Nanobody substitutions against a Burkholderia DUF2622 protein

A tryptophan on a β-strand is the most distinctive residue of this site on a DUF2622 domain-containing protein from Burkholderia. The rest of the site mixes leucines and loop backbone with charged side chains. The binder is a nanobody (VHH) of 112 residues.

Target sequence: MAKFTTRVVLHGVEESDTETYDKLHEAMEKAGFLRKIFGSDDKWYDLPPAEYNLDADLTCAAVRDKARAAANSVWKDNGVLTTEGVRQWIGLKPAK

Starting nanobody: EVQLVESGGGLVQAGGSLRLSCVASGITSGLNNMAWYRQPPGNERDWVATINPYTKRYADSVKGRFTVSRDNAKNTLYLQMNSLEPEDTATYYCWDVSRDIWGQGTLVTVSS

Structure prediction before any mutation:
């Protein structure tokens, strides 16, 4: 499976609007996107805000379109950037 | 070619239990991110449950009654349905989210 990182922005929604962003997170999770990433140390880490992780046998465009559909169900004026590839990180917090 | 086949549906009285299975064929890397949906007669498909490598999630209407699980040695997704209600009557579909593939469904009918 290929590894995808997707970032979603809701245009015109303040970052303090936790209700709208919680709805986004829920819609994205139903579409299969996680706000967590699994490290080689066998631990889960929280991704930065509005970043999502998905492993899939799909094209990058197909993953983007899945994320767009999920975001559209919450806030139609959104932006989606999907990238295929390995991820490296430092300083992410362990997930609970 | 990857295919998903649901089974275990049938007629059951309210308060009863059923276990649905979804067997994936034609895969080599196991099940990863999977979901159950249901379509009540004359309605749209509704989300029921998701299982991914991190956690499980359930629709509010089934929390505490339904349990999703998987057995990657058998490439099989399960839905254990307890305390069934007539409102649970639907065709149940499994969805391989990572491959965007749906099964053909299994009918569950819950009589009062």
């Amino acid at each position: 499976m290929a590894k995808f990182t997707t970032r979603v922005v809701l245009h015109g929604v303040e970052e303090s609007d936790t209700e709208t962003y919680d709805k986004l997170h829920e819609a994205m999770e139903k579409a299969g996107f996680l706000r967590k990433i699994f490290g080689s140390d066998d631990k889960w880490y929280d991704l930065p805000p509005a970043e999502y992780n998905l492993d899939a046998d799909l094209t990058c465009a197909a993953v983007r379109d899945k994320a767009r559909a999920a975001a559209n169900s919450v806030w139609k004026d959104n932006g989606v950037l999907t990238t295929e590839g390995v991820r490296q990180w430092i300083g992410l917090k362990p997930a609970k | 070619e990857v295919q998903l086949v649901e089974s275990g549906g049938g007629l059951v009285q309210a308060g009863g239990s059923l276990r649905l299975s979804c067997v994936a064929s034609g895969i080599t890397s196991g099940l990863n991110n999977m979901a159950w949906y249901r379509q009540p007669p004359g309605n749209e498909r509704d989300w029921v449950a998701t299982i991914n490598p991190y956690t499980k999630r359930y629709a509010d209407s089934v929390k505490g009654r339904f349990t999703v699980s998987r057995d990657n040695a058998k490439n099989t997704l399960y839905l254990q349905m307890n305390s069934l209600e007539p409102e649970d009557t639907a065709t149940y579909y499994c969805w391989d989210v990572s491959r965007d593939i749906w099964g053909q469904g299994t009918l569950v009918t819950v009589s009062s």

All structures and binding effects here are computed, not measured. Numbering runs sequentially along each chain and follows no antibody scheme. Target residues are always marked as such, and all others belong to the nanobody. Each design is made from the running best and compared with it, beginning with the starting nanobody.

1. Up, down or flat: binding after Asn52Arg? Asn52, in CDR2, packs against target Leu34. Prediction: Down, by a large margin. The variant has no reliable pose, so its contacts are unknown. A long, positively charged side chain is probably hard to accommodate beside this nonpolar leucine.

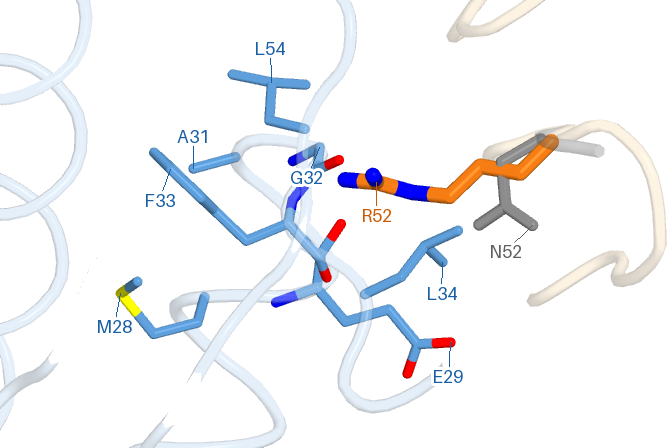
Asn52Arg is overlaid on the earlier pose near target Glu29, Gly32 and Leu34, with the old side chain gray, the new one orange and target residues blue. Each close-up shows one of several predicted models, with close polar atoms joined by dashes; the text follows the consensus of the predictions, so the two can differ.

2. What does Tyr54Gln do to the strength of the complex? Tyr54, in CDR2, rests against the target's Lys36, Trp44 and Ala95 and hydrogen-bonds to the backbone of target Lys96. Prediction: Weakens it greatly. No dependable pose emerges. Glutamine can form hydrogen bonds, but it likely lacks the nonpolar surface needed to cover the tryptophan and the lysine's hydrocarbon stem.

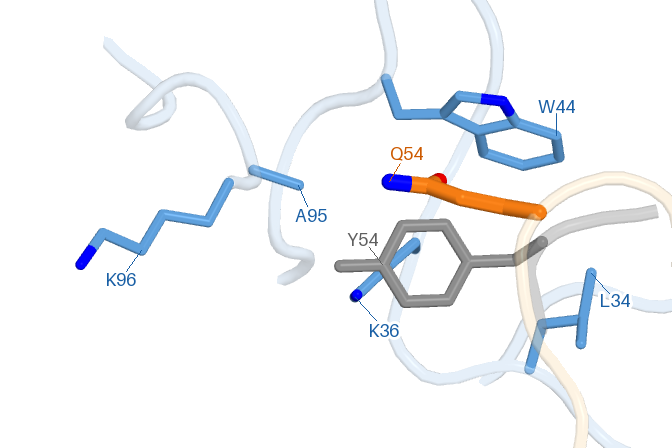
Tyr54Gln is shown with target Lys36, Trp44, Ala95 and Lys96.

3. Does Trp95Phe damage binding to the target? Trp95, at the base of CDR3, only grazes target Lys30 and Lys66. Prediction: It doesn't; binding improves. Phe95 makes no lasting contact with the target, so the contacts do not explain the gain. The smaller ring may help CDR3 settle. This design becomes the running best.

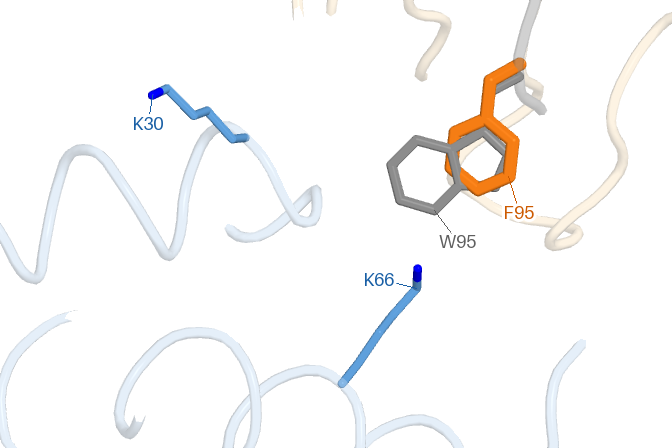
Trp95Phe is shown with target Lys30 and Lys66.

4. Is binding up, down or flat after Asn52Gly/Ser98Arg? Asn52 touches target Leu34. Ser98, in CDR3, packs on target Met1, hydrogen-bonds to the backbone of target Asp55 and pairs backbone to backbone with target Asp57. Prediction: Down. The nanobody adopts a different pose, where Gly52 has no steady contact and Arg98 packs and forms a salt bridge with target Glu29. The new charge pair apparently cannot make up for the lost contacts, though either substitution could be responsible.

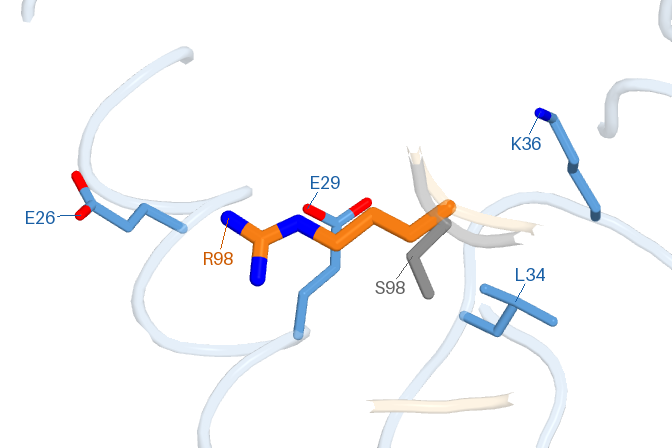
Ser98Arg is shown in superimposed designs with target Glu26, Glu29, Leu34 and Lys36.

5. What does Arg57Leu do to the strength of the complex? Arg57, in CDR2, lies against target Glu29 and forms a salt bridge with it. Prediction: Strengthens it. Leu57 keeps the packing and gives up the salt bridge. Exposed charge pairs often contribute little because water competes for both partners, and leucine may cover the glutamate's stem at less cost in flexibility. Leu57 joins Phe95 in the running best.

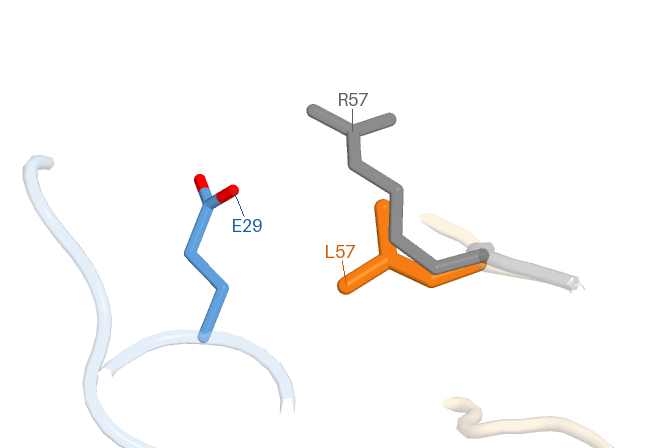
Arg57Leu is shown with target Glu29.

6. Is Tyr54Arg/Ser98Leu damaging to binding? Tyr54 covers the patch around target Trp44, while Ser98 touches target Met1 and bonds to the backbone at target Asp55 and Asp57. Prediction: It is; binding suffers badly. Arg54 retains only target Trp44 and the bond to target Lys96. Leu98 trades the serine's contacts for packing on target Leu54 and a backbone hydrogen bond to target Lys66, and Asp100 loses target Leu58. Asn52 and Pro53 gain contacts, but these seem too little to offset the rearranged CDR3 and the thinner packing at 54.

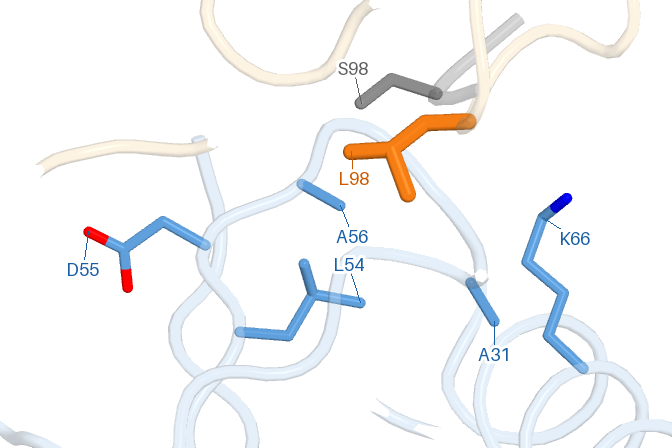
Ser98Leu is shown in superimposed designs with target Leu54, Asp55, Ala56 and Lys66.

7. Up, down or flat: binding after Pro53Gly/Phe95Ser? Pro53, in CDR2, sits against target Trp44, and Phe95 at most brushes target Lys66. Prediction: Sharply down. The nanobody cannot be placed with confidence. Glycine removes a ring that both packs and stiffens the loop, while serine removes bulk beneath CDR3. Either could plausibly loosen the binding surface.

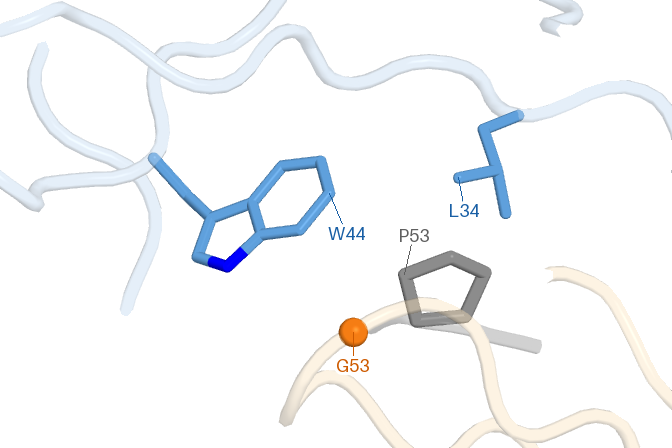
Pro53Gly is shown with target Leu34 and Trp44.

8. How does Ser29Phe affect the strength of the complex? Ser29, in CDR1, makes only glancing contact with target Met1. Prediction: Weakens it. Phe29 finds no steady partner, and the packing on target Met1 passes from Ser98 to Asn32. The ring may disturb neighboring loops while burying nothing itself.

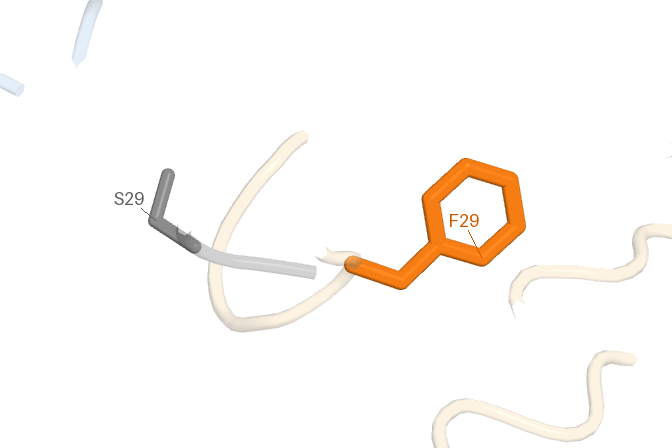
Ser29Phe is shown in superimposed designs, with no target residue near enough to draw.

9. Does Val97Ile damage binding to the target? Val97, in CDR3, lightly touches the target's Ala31, Gly32, Leu58 and Lys66. Prediction: It doesn't; binding is stable. Ile97 packs on target Ala31, Gly32 and Lys66, and its backbone hydrogen-bonds to that lysine. Ser98 also reaches target Ala56. These added contacts bring no clear predicted benefit, so the running best keeps valine.

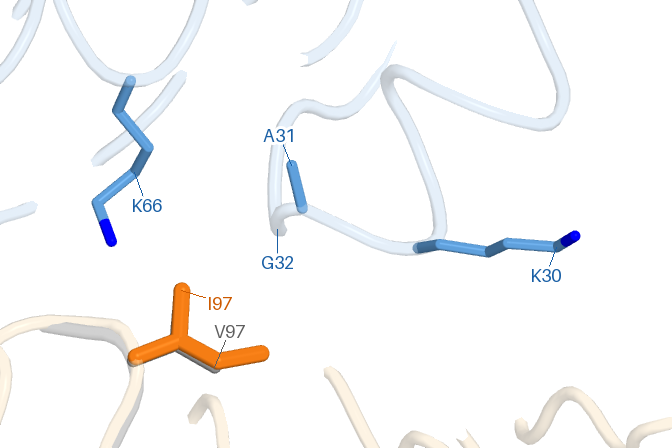
Val97Ile is shown with target Lys30, Ala31, Gly32 and Lys66.

10. Does binding go up, go down or stay flat after Tyr54Glu/Ser98His? Tyr54 contacts target Lys36, Trp44, Ala95 and Lys96, and Ser98 contacts target Met1, Asp55 and Asp57. Prediction: Far down. Glu54 packs on target Lys36 and Trp44, forming a salt bridge with the first and a hydrogen bond with the second, but loses the other partners. His98 preserves the serine's interactions and adds packing on target Asp55, while Thr50 bonds to the backbone of target Lys30. The cost of burying a carboxylate at 54 is a likely cause, although histidine is not tested alone.

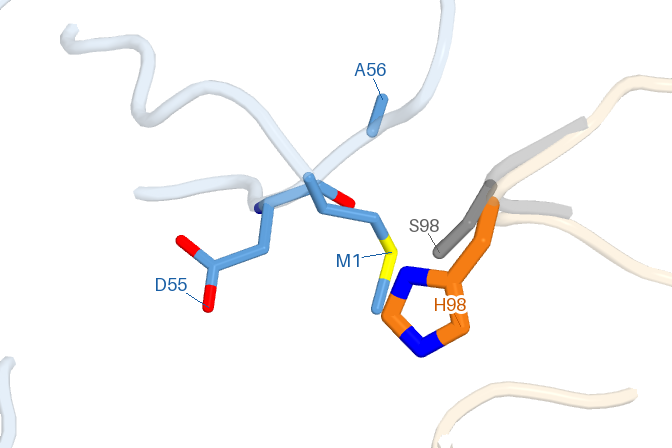
Ser98His is shown with target Met1, Asp55 and Ala56.

11. What does Tyr54Ile/Val97Phe do to the strength of the complex? Tyr54 spans the target from Lys36 and Trp44 to its C-terminus, and Val97 skims target Ala31, Gly32, Leu58 and Lys66. Prediction: Nothing notable. Ile54 packs on target Leu34, Lys36 and Trp44, while Phe97 packs on target Ala31 and Gly32. Nonpolar bulk may be able to stand in for the ring at 54, unless a gain at 97 masks a loss. Neither substitution is kept.

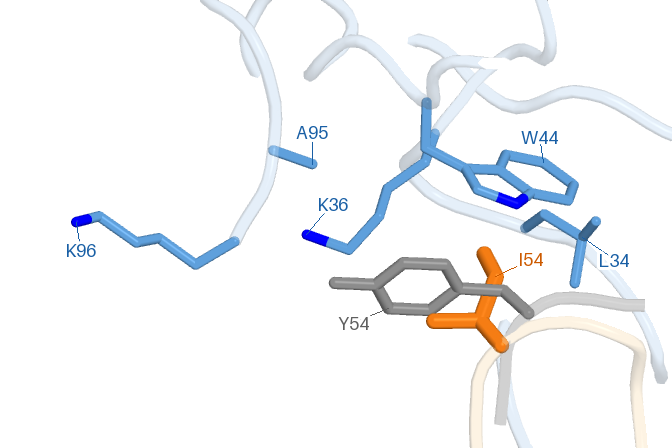
Tyr54Ile is shown with target Leu34, Lys36, Trp44, Ala95 and Lys96.

12. Does Ser29Asn/Phe95Met harm binding? Ser29 is on the fringe of target Met1, and Phe95 on the fringe of target Lys66. Prediction: It does; binding suffers. Neither new residue holds a contact with the target. The interface offers no clear explanation, and the effect may lie in the nanobody's own loop shapes.

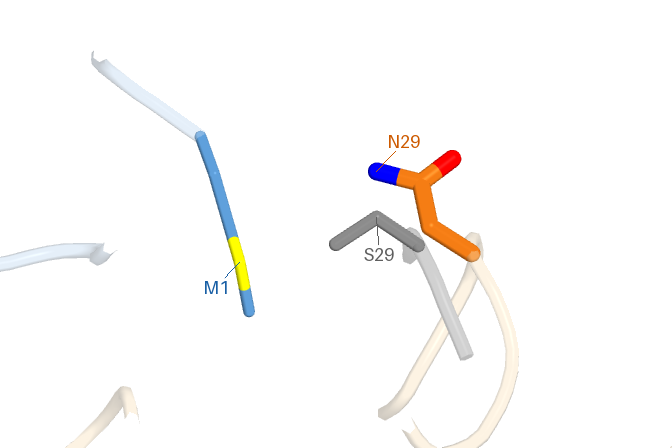
Ser29Asn is shown with target Met1.

13. Up, down or flat: binding after Pro53Trp/Tyr54Val? Both original residues press on target Trp44, and Tyr54 also reaches target Lys36, Ala95 and Lys96. Prediction: Down. Trp53 still packs on target Trp44, and Val54 on target Lys36 and Trp44, but the C-terminal contacts disappear. Valine may be too small, or the loop may miss proline's rigidity.

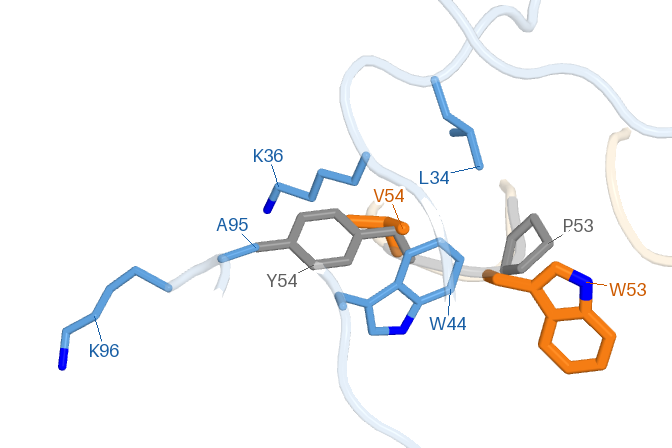
Pro53Trp/Tyr54Val is shown with target Leu34, Lys36, Trp44, Ala95 and Lys96.

14. What happens to the strength of the complex with Tyr54Ser/Asp100Tyr? Tyr54 lies over target Lys36 and Trp44. Asp100, in CDR3, packs on target Leu58 and forms a salt bridge with target Lys66. Prediction: It weakens severely. No trustworthy pose is found. The pair removes nonpolar surface from one loop and a negative charge from another, and both losses may contribute.

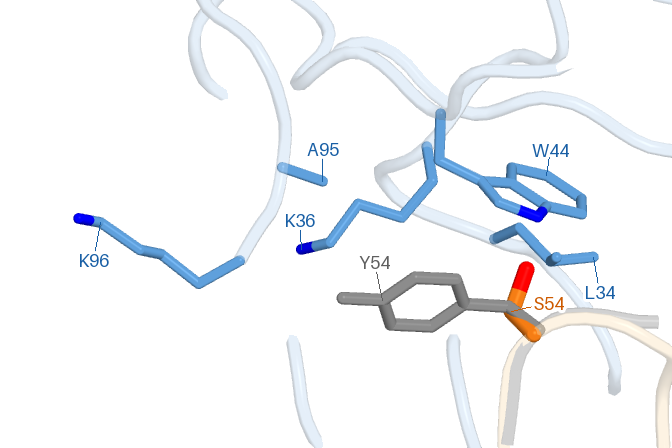
Tyr54Ser is overlaid on the earlier pose with target Leu34, Lys36, Trp44, Ala95 and Lys96.

15. Does Tyr54Trp damage binding to the target? Tyr54 packs on target Lys36, Trp44 and Ala95 and bonds to the backbone of target Lys96. Prediction: It doesn't; binding holds about steady. Trp54 packs against all these residues, without the hydrogen bond. In this setting, a large nonpolar surface seems to be enough. The running best retains tyrosine.

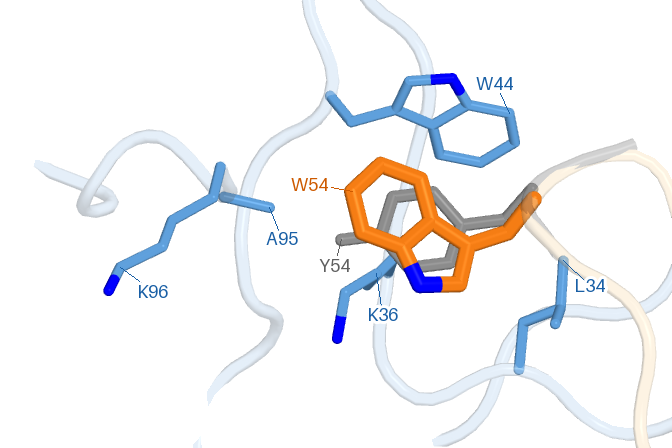
Tyr54Trp is shown with target Leu34, Lys36, Trp44, Ala95 and Lys96.

16. Is binding up, down or flat after Asn52Ile/Ser98Gln? Asn52 packs on target Leu34, and Ser98 meets target Met1 and the backbone at target Asp55 and Asp57. Prediction: Up. Ile52 packs on target Glu29 and Gly32 as well as Leu34, while Gln98 keeps the serine's interactions. Thr50 now packs on target Lys30 and bonds to its backbone, Pro53 gains target Leu34, and Tyr54 lets go of target Ala95 and Lys96. Isoleucine plausibly seats CDR2 more snugly, but the credit belongs to the pair. Both enter the running best.

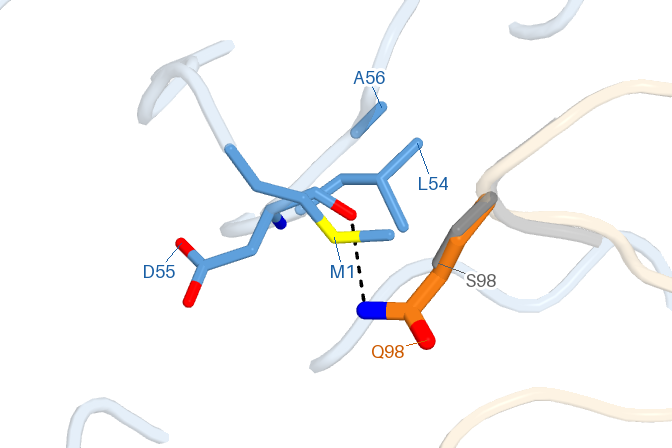
Ser98Gln is shown with target Met1, Leu54, Asp55 and Ala56.

17. What does Tyr54Trp do to the strength of this complex? Tyr54 now packs on target Leu34 and Lys36 and hydrogen-bonds to target Glu29 and the backbone of target Arg35. Prediction: Weakens it greatly. The pose shifts, Trp54 lands on target Leu54 and Ala56, and Ile52 loses target Leu34. Unlike in design 15, tyrosine starts from a position where its size and hydroxyl probably both matter. A substitution's effect can depend on its neighbors.

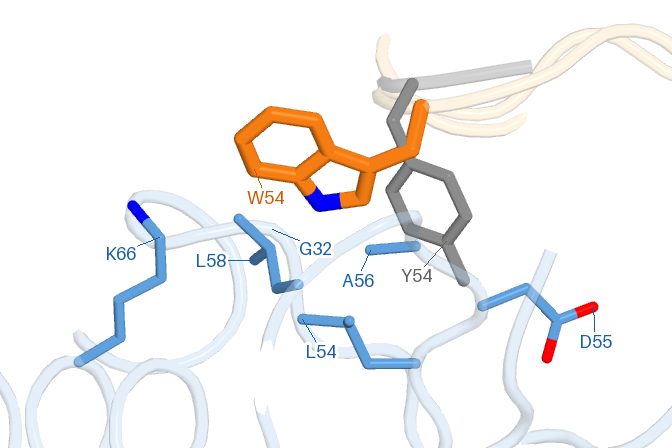
Tyr54Trp is shown in superimposed designs with target Gly32, Leu54, Asp55, Ala56 and Leu58.

18. Is Asp100Ser damaging to binding? Asp100 packs on target Leu58 and pairs its charge with target Lys66. Prediction: It is; binding suffers heavily. The nanobody takes a different pose, with Ser100 only skimming target Lys36, Ala95 and Lys96. Short, uncharged serine cannot form the salt bridge, which probably helps hold CDR3 in place.

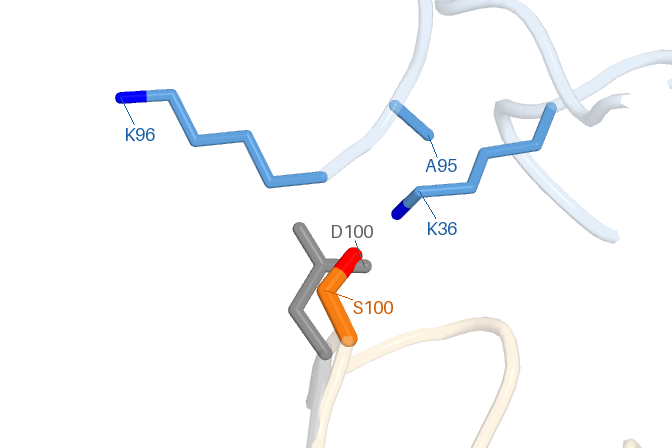
Asp100Ser is shown in superimposed designs with target Lys36, Ala95 and Lys96.

The best overall is design 16, which carries Asn52Ile/Arg57Leu/Trp95Phe/Ser98Gln. It is predicted to bind far better than the starting nanobody, and its interface is modelled with confidence.

Final nanobody: EVQLVESGGGLVQAGGSLRLSCVASGITSGLNNMAWYRQPPGNERDWVATIIPYTKLYADSVKGRFTVSRDNAKNTLYLQMNSLEPEDTATYYCFDVQRDIWGQGTLVTVSS

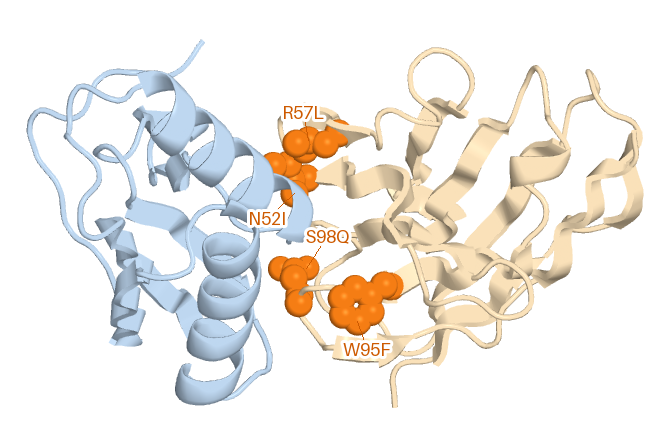
The whole final complex is shown with the target pale blue, the nanobody pale orange and the side chains that differ from the start as orange spheres.

The predictions favor a largely nonpolar CDR2 against the target's Glu29, Gly32, Leu34 and Trp44, with isoleucine at 52, proline at 53 and leucine at 57. Position 54 needs substantial nonpolar surface, and beside Ile52 the predictions favor tyrosine, which also hydrogen-bonds to the target. Trp47 and Thr50 against target Lys30, and Asn33 bonded to the backbone of target Gly32, support this face, though none is varied.

In CDR3, the predictions favor phenylalanine at 95, a nonpolar residue at 97, and glutamine or serine at 98, bonded to the backbone at target Asp55 and Asp57. Residues 98 and 99 pack on target Met1. Aspartate at 100 is favored opposite target Lys66, whereas the salt bridge from 57 is expendable.

The predictions argue against arginine at 52, glutamine at 54, tryptophan at 54 in the final background, phenylalanine at 29 and loss of the charge at 100. Charged or small residues at 54, replacements for Pro53, and arginine or leucine at 98 also look unfavorable, although that evidence comes only from paired substitutions.